Q: The target is the sigma factor-like helix-turn-helix DNA-binding protein from Phascolarctobacterium succinatutens.

Target sequence: MDKNQLKAILRSDWSLDEEIQSYKERIVVSRARAEKNTPHYGPQTGGGGDGKRMENDVISVLDEESYLLELIDKRQRELRKVIGYIELLPKSPMRAVLHKRYINYHTFEQIAAELHYSWQNVHRLHSKALDYILHEVNKGNT

Starting minibinder: NEEEEESVKKMIRIIKARMKQYKKLEKRYSPEVKEIFVEFWRLRIIVLKYLVGKTNDPELKKEAKELLKEAEEELKKNQ

Co-folded model of the target and the binder:
């Protein structure tokens, strides 16, 4: 395994987190529409067509809820892999840098401010952490 | 009418299946996700109250009422 492959693994949950947050917002809107179109709580006055709109809106929300839970399950699996790599590091500043970067999604600037390190020191620790992990992972390969 | 009663039956079947899934899954998720399940149960209560009032079929009405009671109990557990 090389450094680029490791970085790709460590970032594997980032787009899932963004997708989950976006989908939560989508479901809020879809739920509000379904509630408004349900005759008991909406301004809707009844005809056969009104029942079909409500039915379609509710089914859509139920499907969106199921997909959101699928995304959450997938993100949890990716996080376990990322944590497994970080745990190869000794308890040190390197572990703190990687956790903030890849679990908490902080920028290098945020990490520097939070840990009271220079920007250069954060990048140095990040590079050293990746080299340490690569060494540990590649021990079985000669 | 017959078309409306088939629509009610379809909706009850779909809701019942999804409630069964969510009851099993709810315990696997962190407190952060629990808030999402509160909203899942709220929508089901709204829709089930509507279905209870809409159907003239005594068996569908009974089934919808049982699901409604179950959804109300699940909402309480998450609040």

All structures, and all verdicts on whether an edit strengthens, weakens or preserves binding, are computed rather than measured.

Claim: the binder's V33I variant is predicted to bind better than the starting design. Agree or disagree?

A: Disagree; it's predicted to be about equal. Binder loop residue 33 rests against target I72 as either valine or isoleucine, so the extra carbon finds no new partner. The starting design remains the incumbent, the best so far and the basis for the next variant.

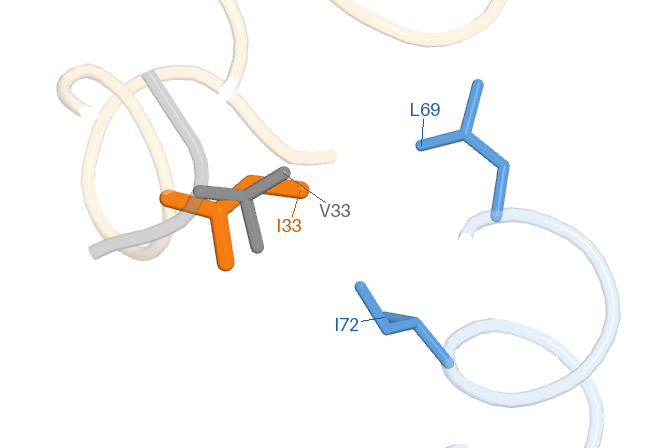
V33I beside target L69 and I72, with the old side chain gray, the new one orange and target residues blue. Throughout, dashed lines are the polar contacts of just the one model drawn; the description keeps to bonds found in a majority of the models.

Q: Is Y50W predicted to be affinity-enhancing, affinity-reducing or neutral?

A: Affinity-reducing, in the model. The tyrosine, in binder helix 2, lies against target T38, P39 and M54. Tryptophan keeps T38 and M54 but trades P39 for target Y41, including a hydrogen bond to its backbone. The larger ring may fit this patch less well despite that bond.

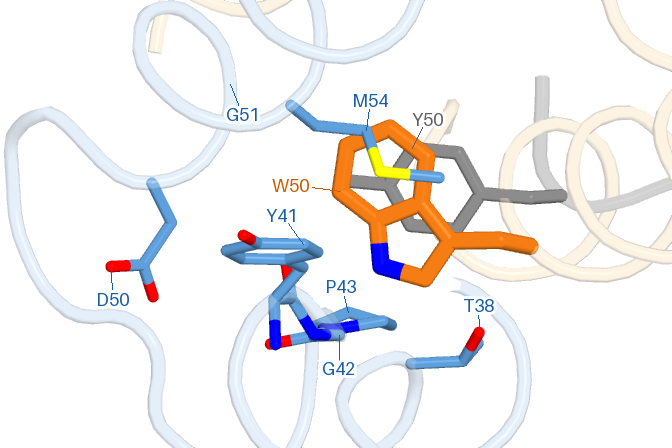
Y50W with target residues including T38, Y41 and M54.

Q: How does Y22K affect the thermodynamic favourability of binding?

A: It is predicted to be essentially unaffected, so the incumbent stays. The tyrosine, in binder helix 1, hydrogen-bonds to target E65, S66 and the L62 backbone, and touches L69. Lysine keeps only the L69 contact, suggesting that those hydrogen bonds bring little net benefit.

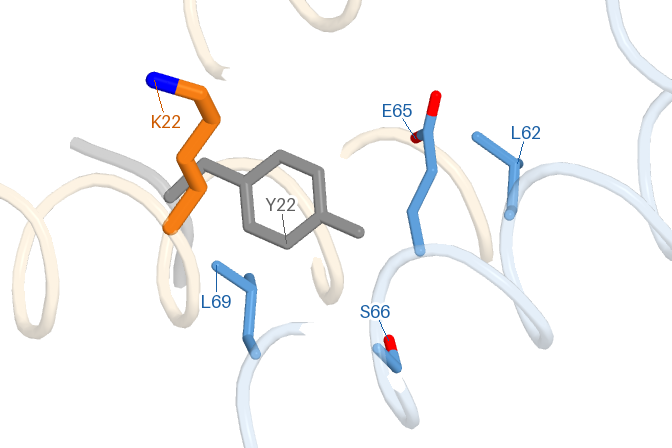
Y22K with target L62, E65, S66 and L69.

Q: Claim: E39I is a better predicted binder than the incumbent. Agree or disagree?

A: Disagree; it's predicted to bind worse. The glutamate in binder helix 2 forms a salt bridge with target R31. Isoleucine still touches that arginine but cannot pair with its charge, which plausibly accounts for the loss in this design.

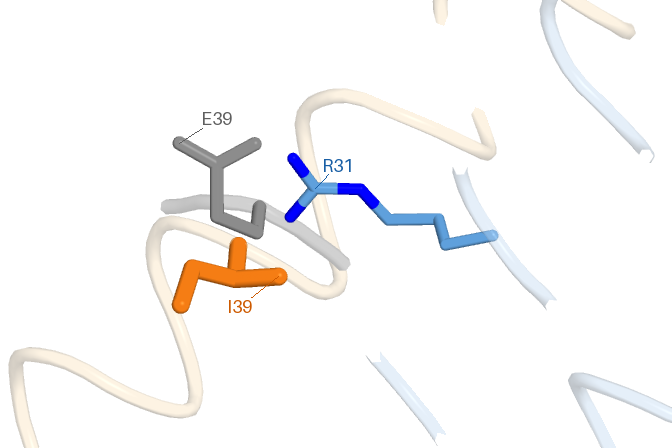
E39I beside target R31.

Q: How would you classify E3F+K10A+E39M?

A: As strongly affinity-reducing, by prediction. In the incumbent, binder K10 and E39 form salt bridges with target E55 and R31 respectively, while binder E3 has no lasting contact. Removing both bridges may contribute, but the variant cannot be placed reliably on the target, so its contacts are unknown and no single edit can be blamed.

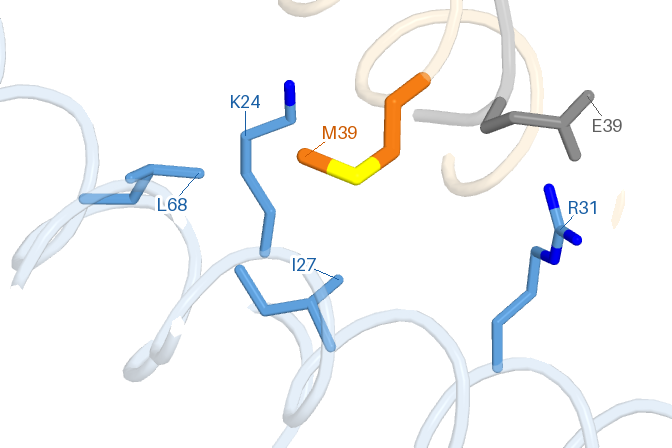
E39M with target K24, I27, R31 and L68.

Q: What does L43F do to the favourability of binding?

A: It is predicted to go up, and this variant becomes the incumbent. Leucine, in binder helix 2, reaches only target V61. Phenylalanine spans target R31, A34, E35, V58 and V61. Its broad ring probably fills space that leucine leaves open, covering both hydrophobic side chains and the carbon stems of charged ones.

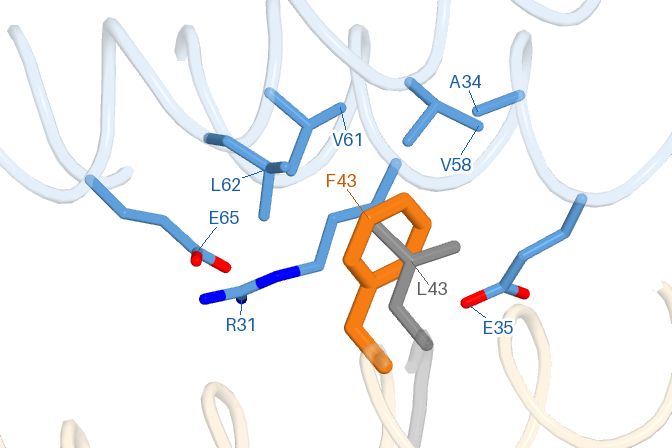
L43F with target residues including R31, A34, E35, V58 and V61.

Q: Claim: S7G+R18N+F43V beats the new incumbent in predicted binding. Agree or disagree?

A: Disagree; it's predicted to bind far worse. In binder helix 1, S7G removes a hydrogen bond to target E55, and R18N loses the salt bridge to target D63. F43V retains only target R31 and V61 from the ring's broad patch, and the binder shifts position. Each loss could matter, but their shares cannot be separated.

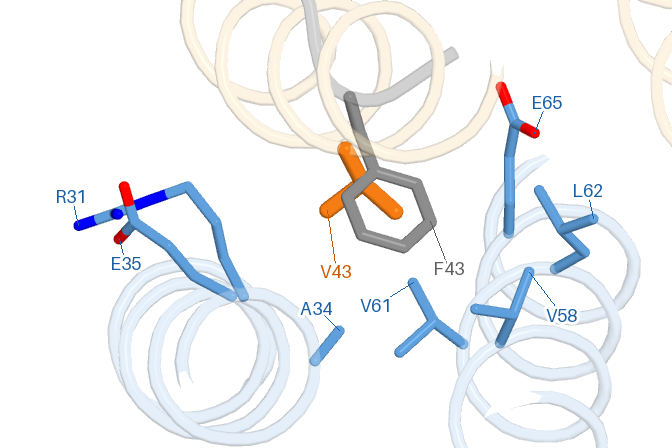
F43V with target residues including R31, A34, V58 and V61.

Q: Is E39G enhancing, reducing or neutral?

A: Neutral in predicted affinity, so it is not kept. In this incumbent, binder E39 only grazes target R31, leaving glycine no salt bridge to lose. That may explain the contrast with E39I, although both the replacement and the surrounding design differ.

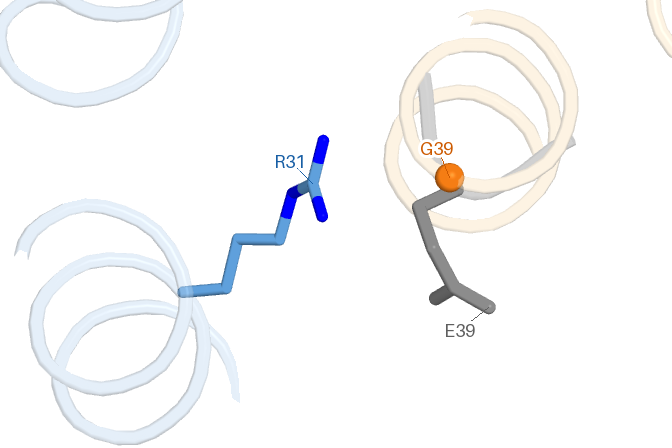
E39G beside target R31.

Q: How is the favourability of binding affected by V33Y+F40I+L51F?

A: It goes up in the prediction, and all three edits enter the incumbent. Where binder V33 touched only target I72, tyrosine also reaches I20 and R75 and hydrogen-bonds to D17. In helix 2, F40I keeps target E65 and L69 but gives up L68, while L51F brings a previously unengaged position just within reach of target M54. The tyrosine's wider reach is an appealing explanation, but no variant isolates it.

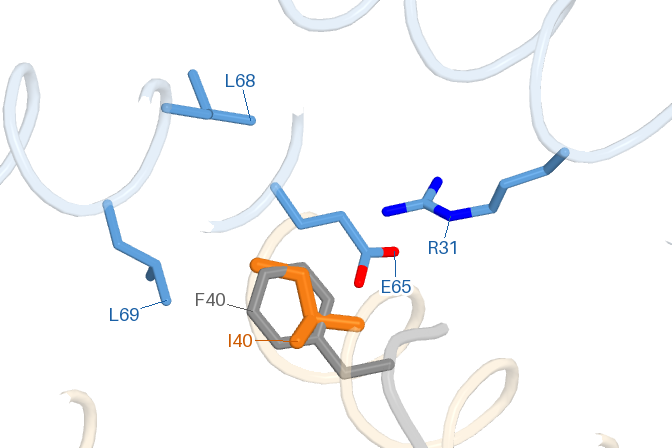
F40I with target R31, E65, L68 and L69.

Q: Claim: Y29L improves on that incumbent's predicted binding. Agree or disagree?

A: Agree, it's predicted to bind better and becomes the incumbent. Before the edit, binder loop residue Y29 touches target I83 and makes a backbone hydrogen bond to target Q76. Leucine instead settles against target L69 and I72, a hydrophobic patch that seems to suit it. Binder R28 also gains a salt bridge to target D73, and binder Q21 a hydrogen bond to target E70, so the benefit may extend beyond the loop.

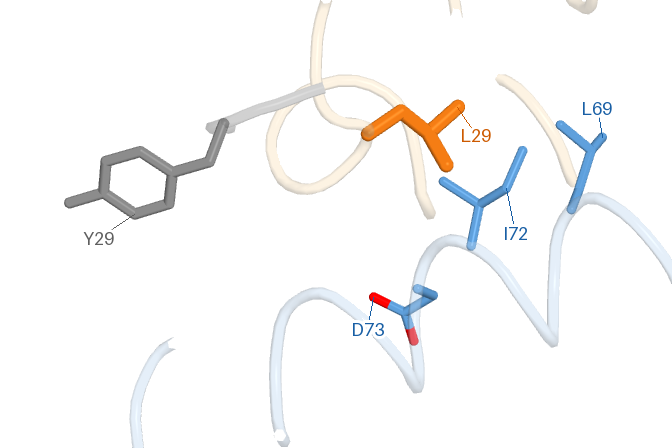
Y29L with target L69, I72 and D73, the old binder laid onto the new pose.

Q: Which class does I40M fall into?

A: Affinity-reducing, as computed. Both side chains meet target E65 and L69 from binder helix 2, so the local contacts don't explain it. Elsewhere, binder I14 loses target I59 and binder Q21 loses its hydrogen bonds to target S66. The more flexible methionine may seat the helices differently.

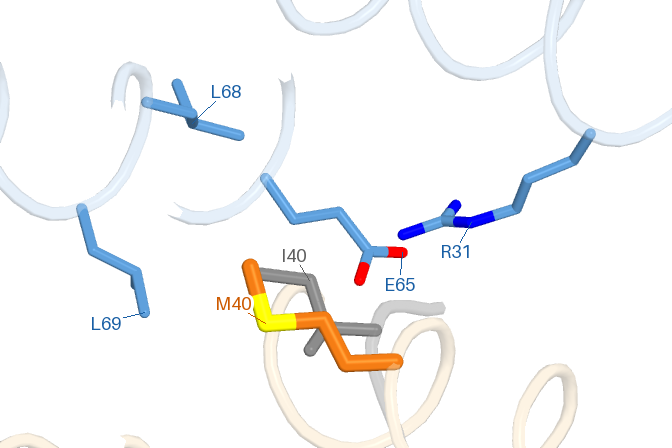
I40M with target R31, E65, L68 and L69.

Q: Does K54H change how favourable binding is?

A: It is predicted to stay about the same, and the incumbent stands. The lysine in binder helix 2 has no stable target partner, and histidine merely brushes target H40. The position appears peripheral.

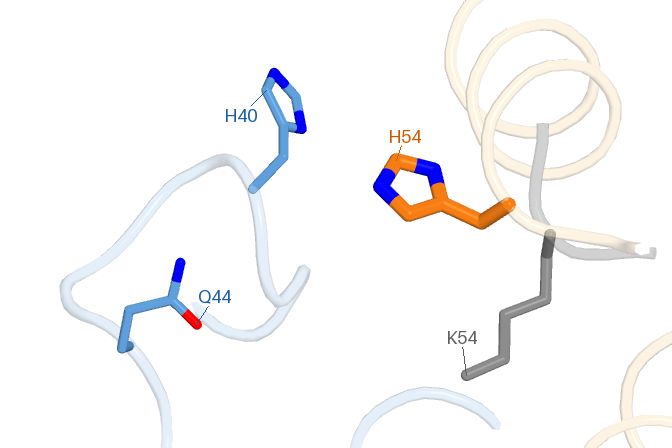
K54H near target H40 and Q44.

Q: Claim: F43D is expected to bind better than the incumbent. Agree or disagree?

A: Disagree; it's expected to bind worse. The binder's phenylalanine covers target R31, A34, E35, V58, V61 and L62. Aspartate keeps only R31 and puts a negative charge near target E65. Lost packing and charge repulsion probably both count, consistent with the ring's earlier advantage over leucine.

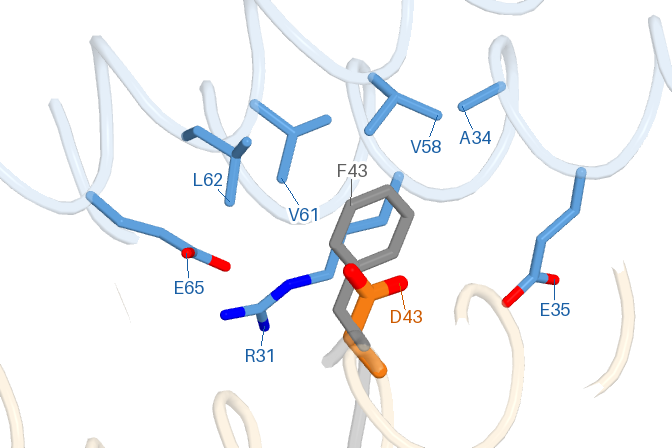
F43D with target residues including R31, V58, V61 and E65.

Q: Does S30G enhance affinity, reduce it or leave it alone?

A: It reduces predicted affinity. The serine in the binder's loop rests against target Q76, whereas glycine makes no persistent contact. Glycine also frees the backbone, so it may loosen the loop that carries binder L29 and Y33.

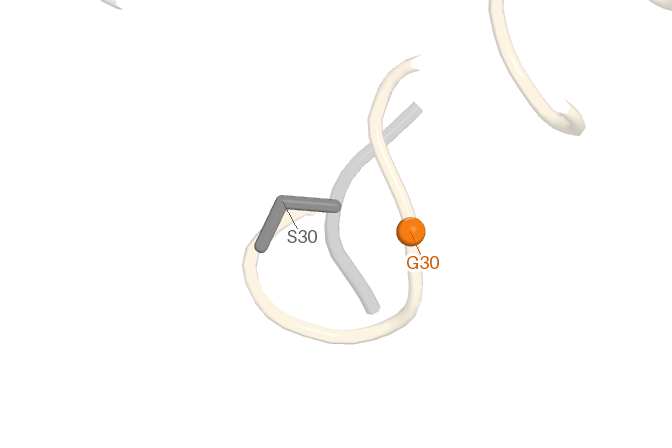
S30G, with the old binder laid onto the new pose and no target residue close enough to draw.

Q: What happens to the favourability of binding with I14E+S30E+K54P?

A: It is predicted to go down. In binder helix 1, I14E replaces hydrophobic packing against target I59 with a charged group that scarcely reaches it. S30E keeps target Q76 and adds a backbone hydrogen bond to it. Binder position 54 still has no steady partner, though proline can disrupt a helix. I14E and K54P are plausible causes, but neither is tested alone.

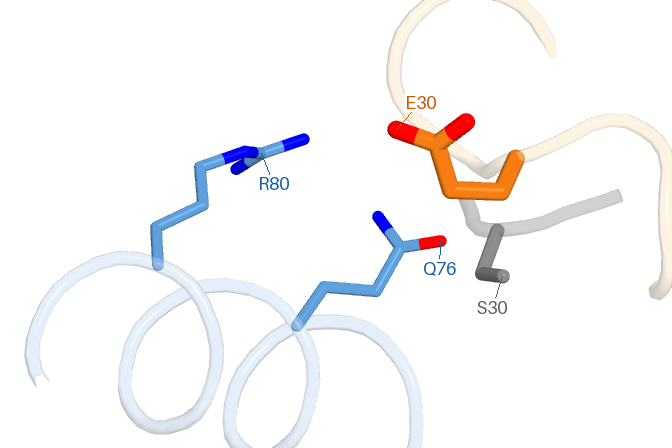
S30E with target Q76 and R80.

Q: Claim: Y50R is a better predicted binder than the incumbent. Agree or disagree?

A: Disagree; its modelled binding is worse. Arginine hydrogen-bonds to target T38 and the backbone of A34 and E35, but abandons the tyrosine's packing against target P39 and M54. As with tryptophan, P39 is lost and new hydrogen bonds apparently fail to compensate.

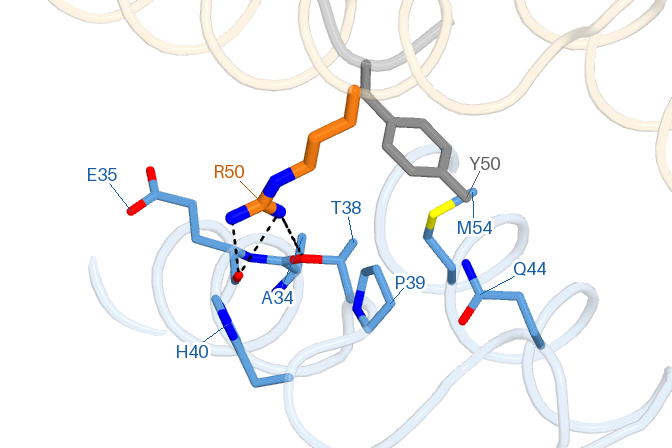
Y50R with target residues including A34, E35, T38, P39 and M54.

Q: How would you classify K54Q?

A: Neutral in predicted affinity, leaving the incumbent unchanged. Neither lysine nor glutamine holds a contact with the target from this helix 2 position, in keeping with the result for histidine.

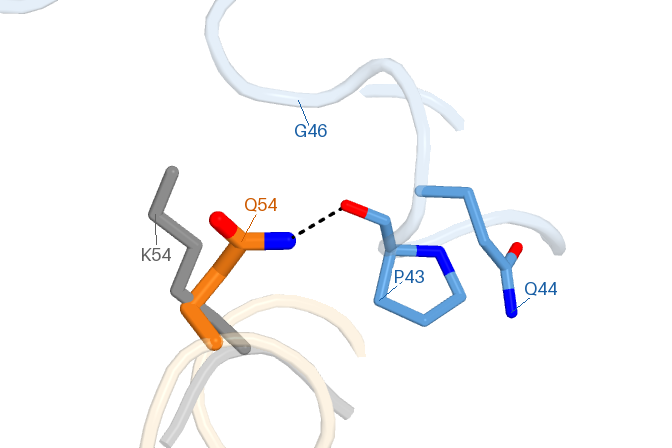
K54Q near target P43, Q44 and G46.

Q: Which design comes out best overall?

A: The one carrying Y29L+V33Y+F40I+L43F+L51F. It is predicted to bind far better than the starting design, and its interface is modelled with confidence.

Final sequence: NEEEEESVKKMIRIIKARMKQYKKLEKRLSPEYKEIFVEIWRFRIIVLKYFVGKTNDPELKKEAKELLKEAEEELKKNQ

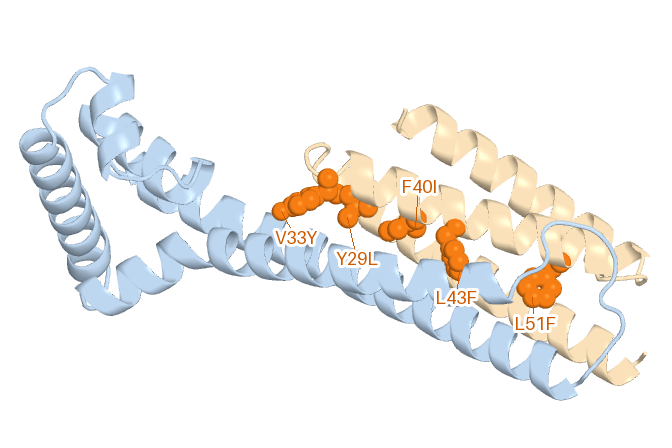
The whole final complex, with the target pale blue, the binder pale orange and side chains that differ from the start as orange spheres.

Q: What does this target want from a binder?

A: The predictions favour hydrophobic coverage along the target helix that runs through V58, V61, L69 and I72. The clearest preferences are for phenylalanine at binder position 43, bridging target V58 and V61 to R31, A34 and E35, and leucine at binder position 29, against target L69 and I72. At binder position 50, tyrosine against target T38, P39 and M54 is preferred to tryptophan or arginine. Binder position 40 favours isoleucine over methionine. Binder Y33, reaching target D17, I20, I72 and R75, and binder F51, on target M54, are supported only as a set with binder I40.

Around that core, the favoured design keeps binder M11 and I14 against target I59, and pairs binder R18 and R28 with target D63 and D73, though none of these is tested singly. Binder position 22 tolerates lysine in the starting design, 39 tolerates glycine once F43 is present, and 54 accepts histidine or glutamine.

The predictions argue against a small or acidic side chain at binder position 43, glycine at 30, and stripping several salt bridges at once. They also discourage trading well-fitted packing for extra hydrogen bonds.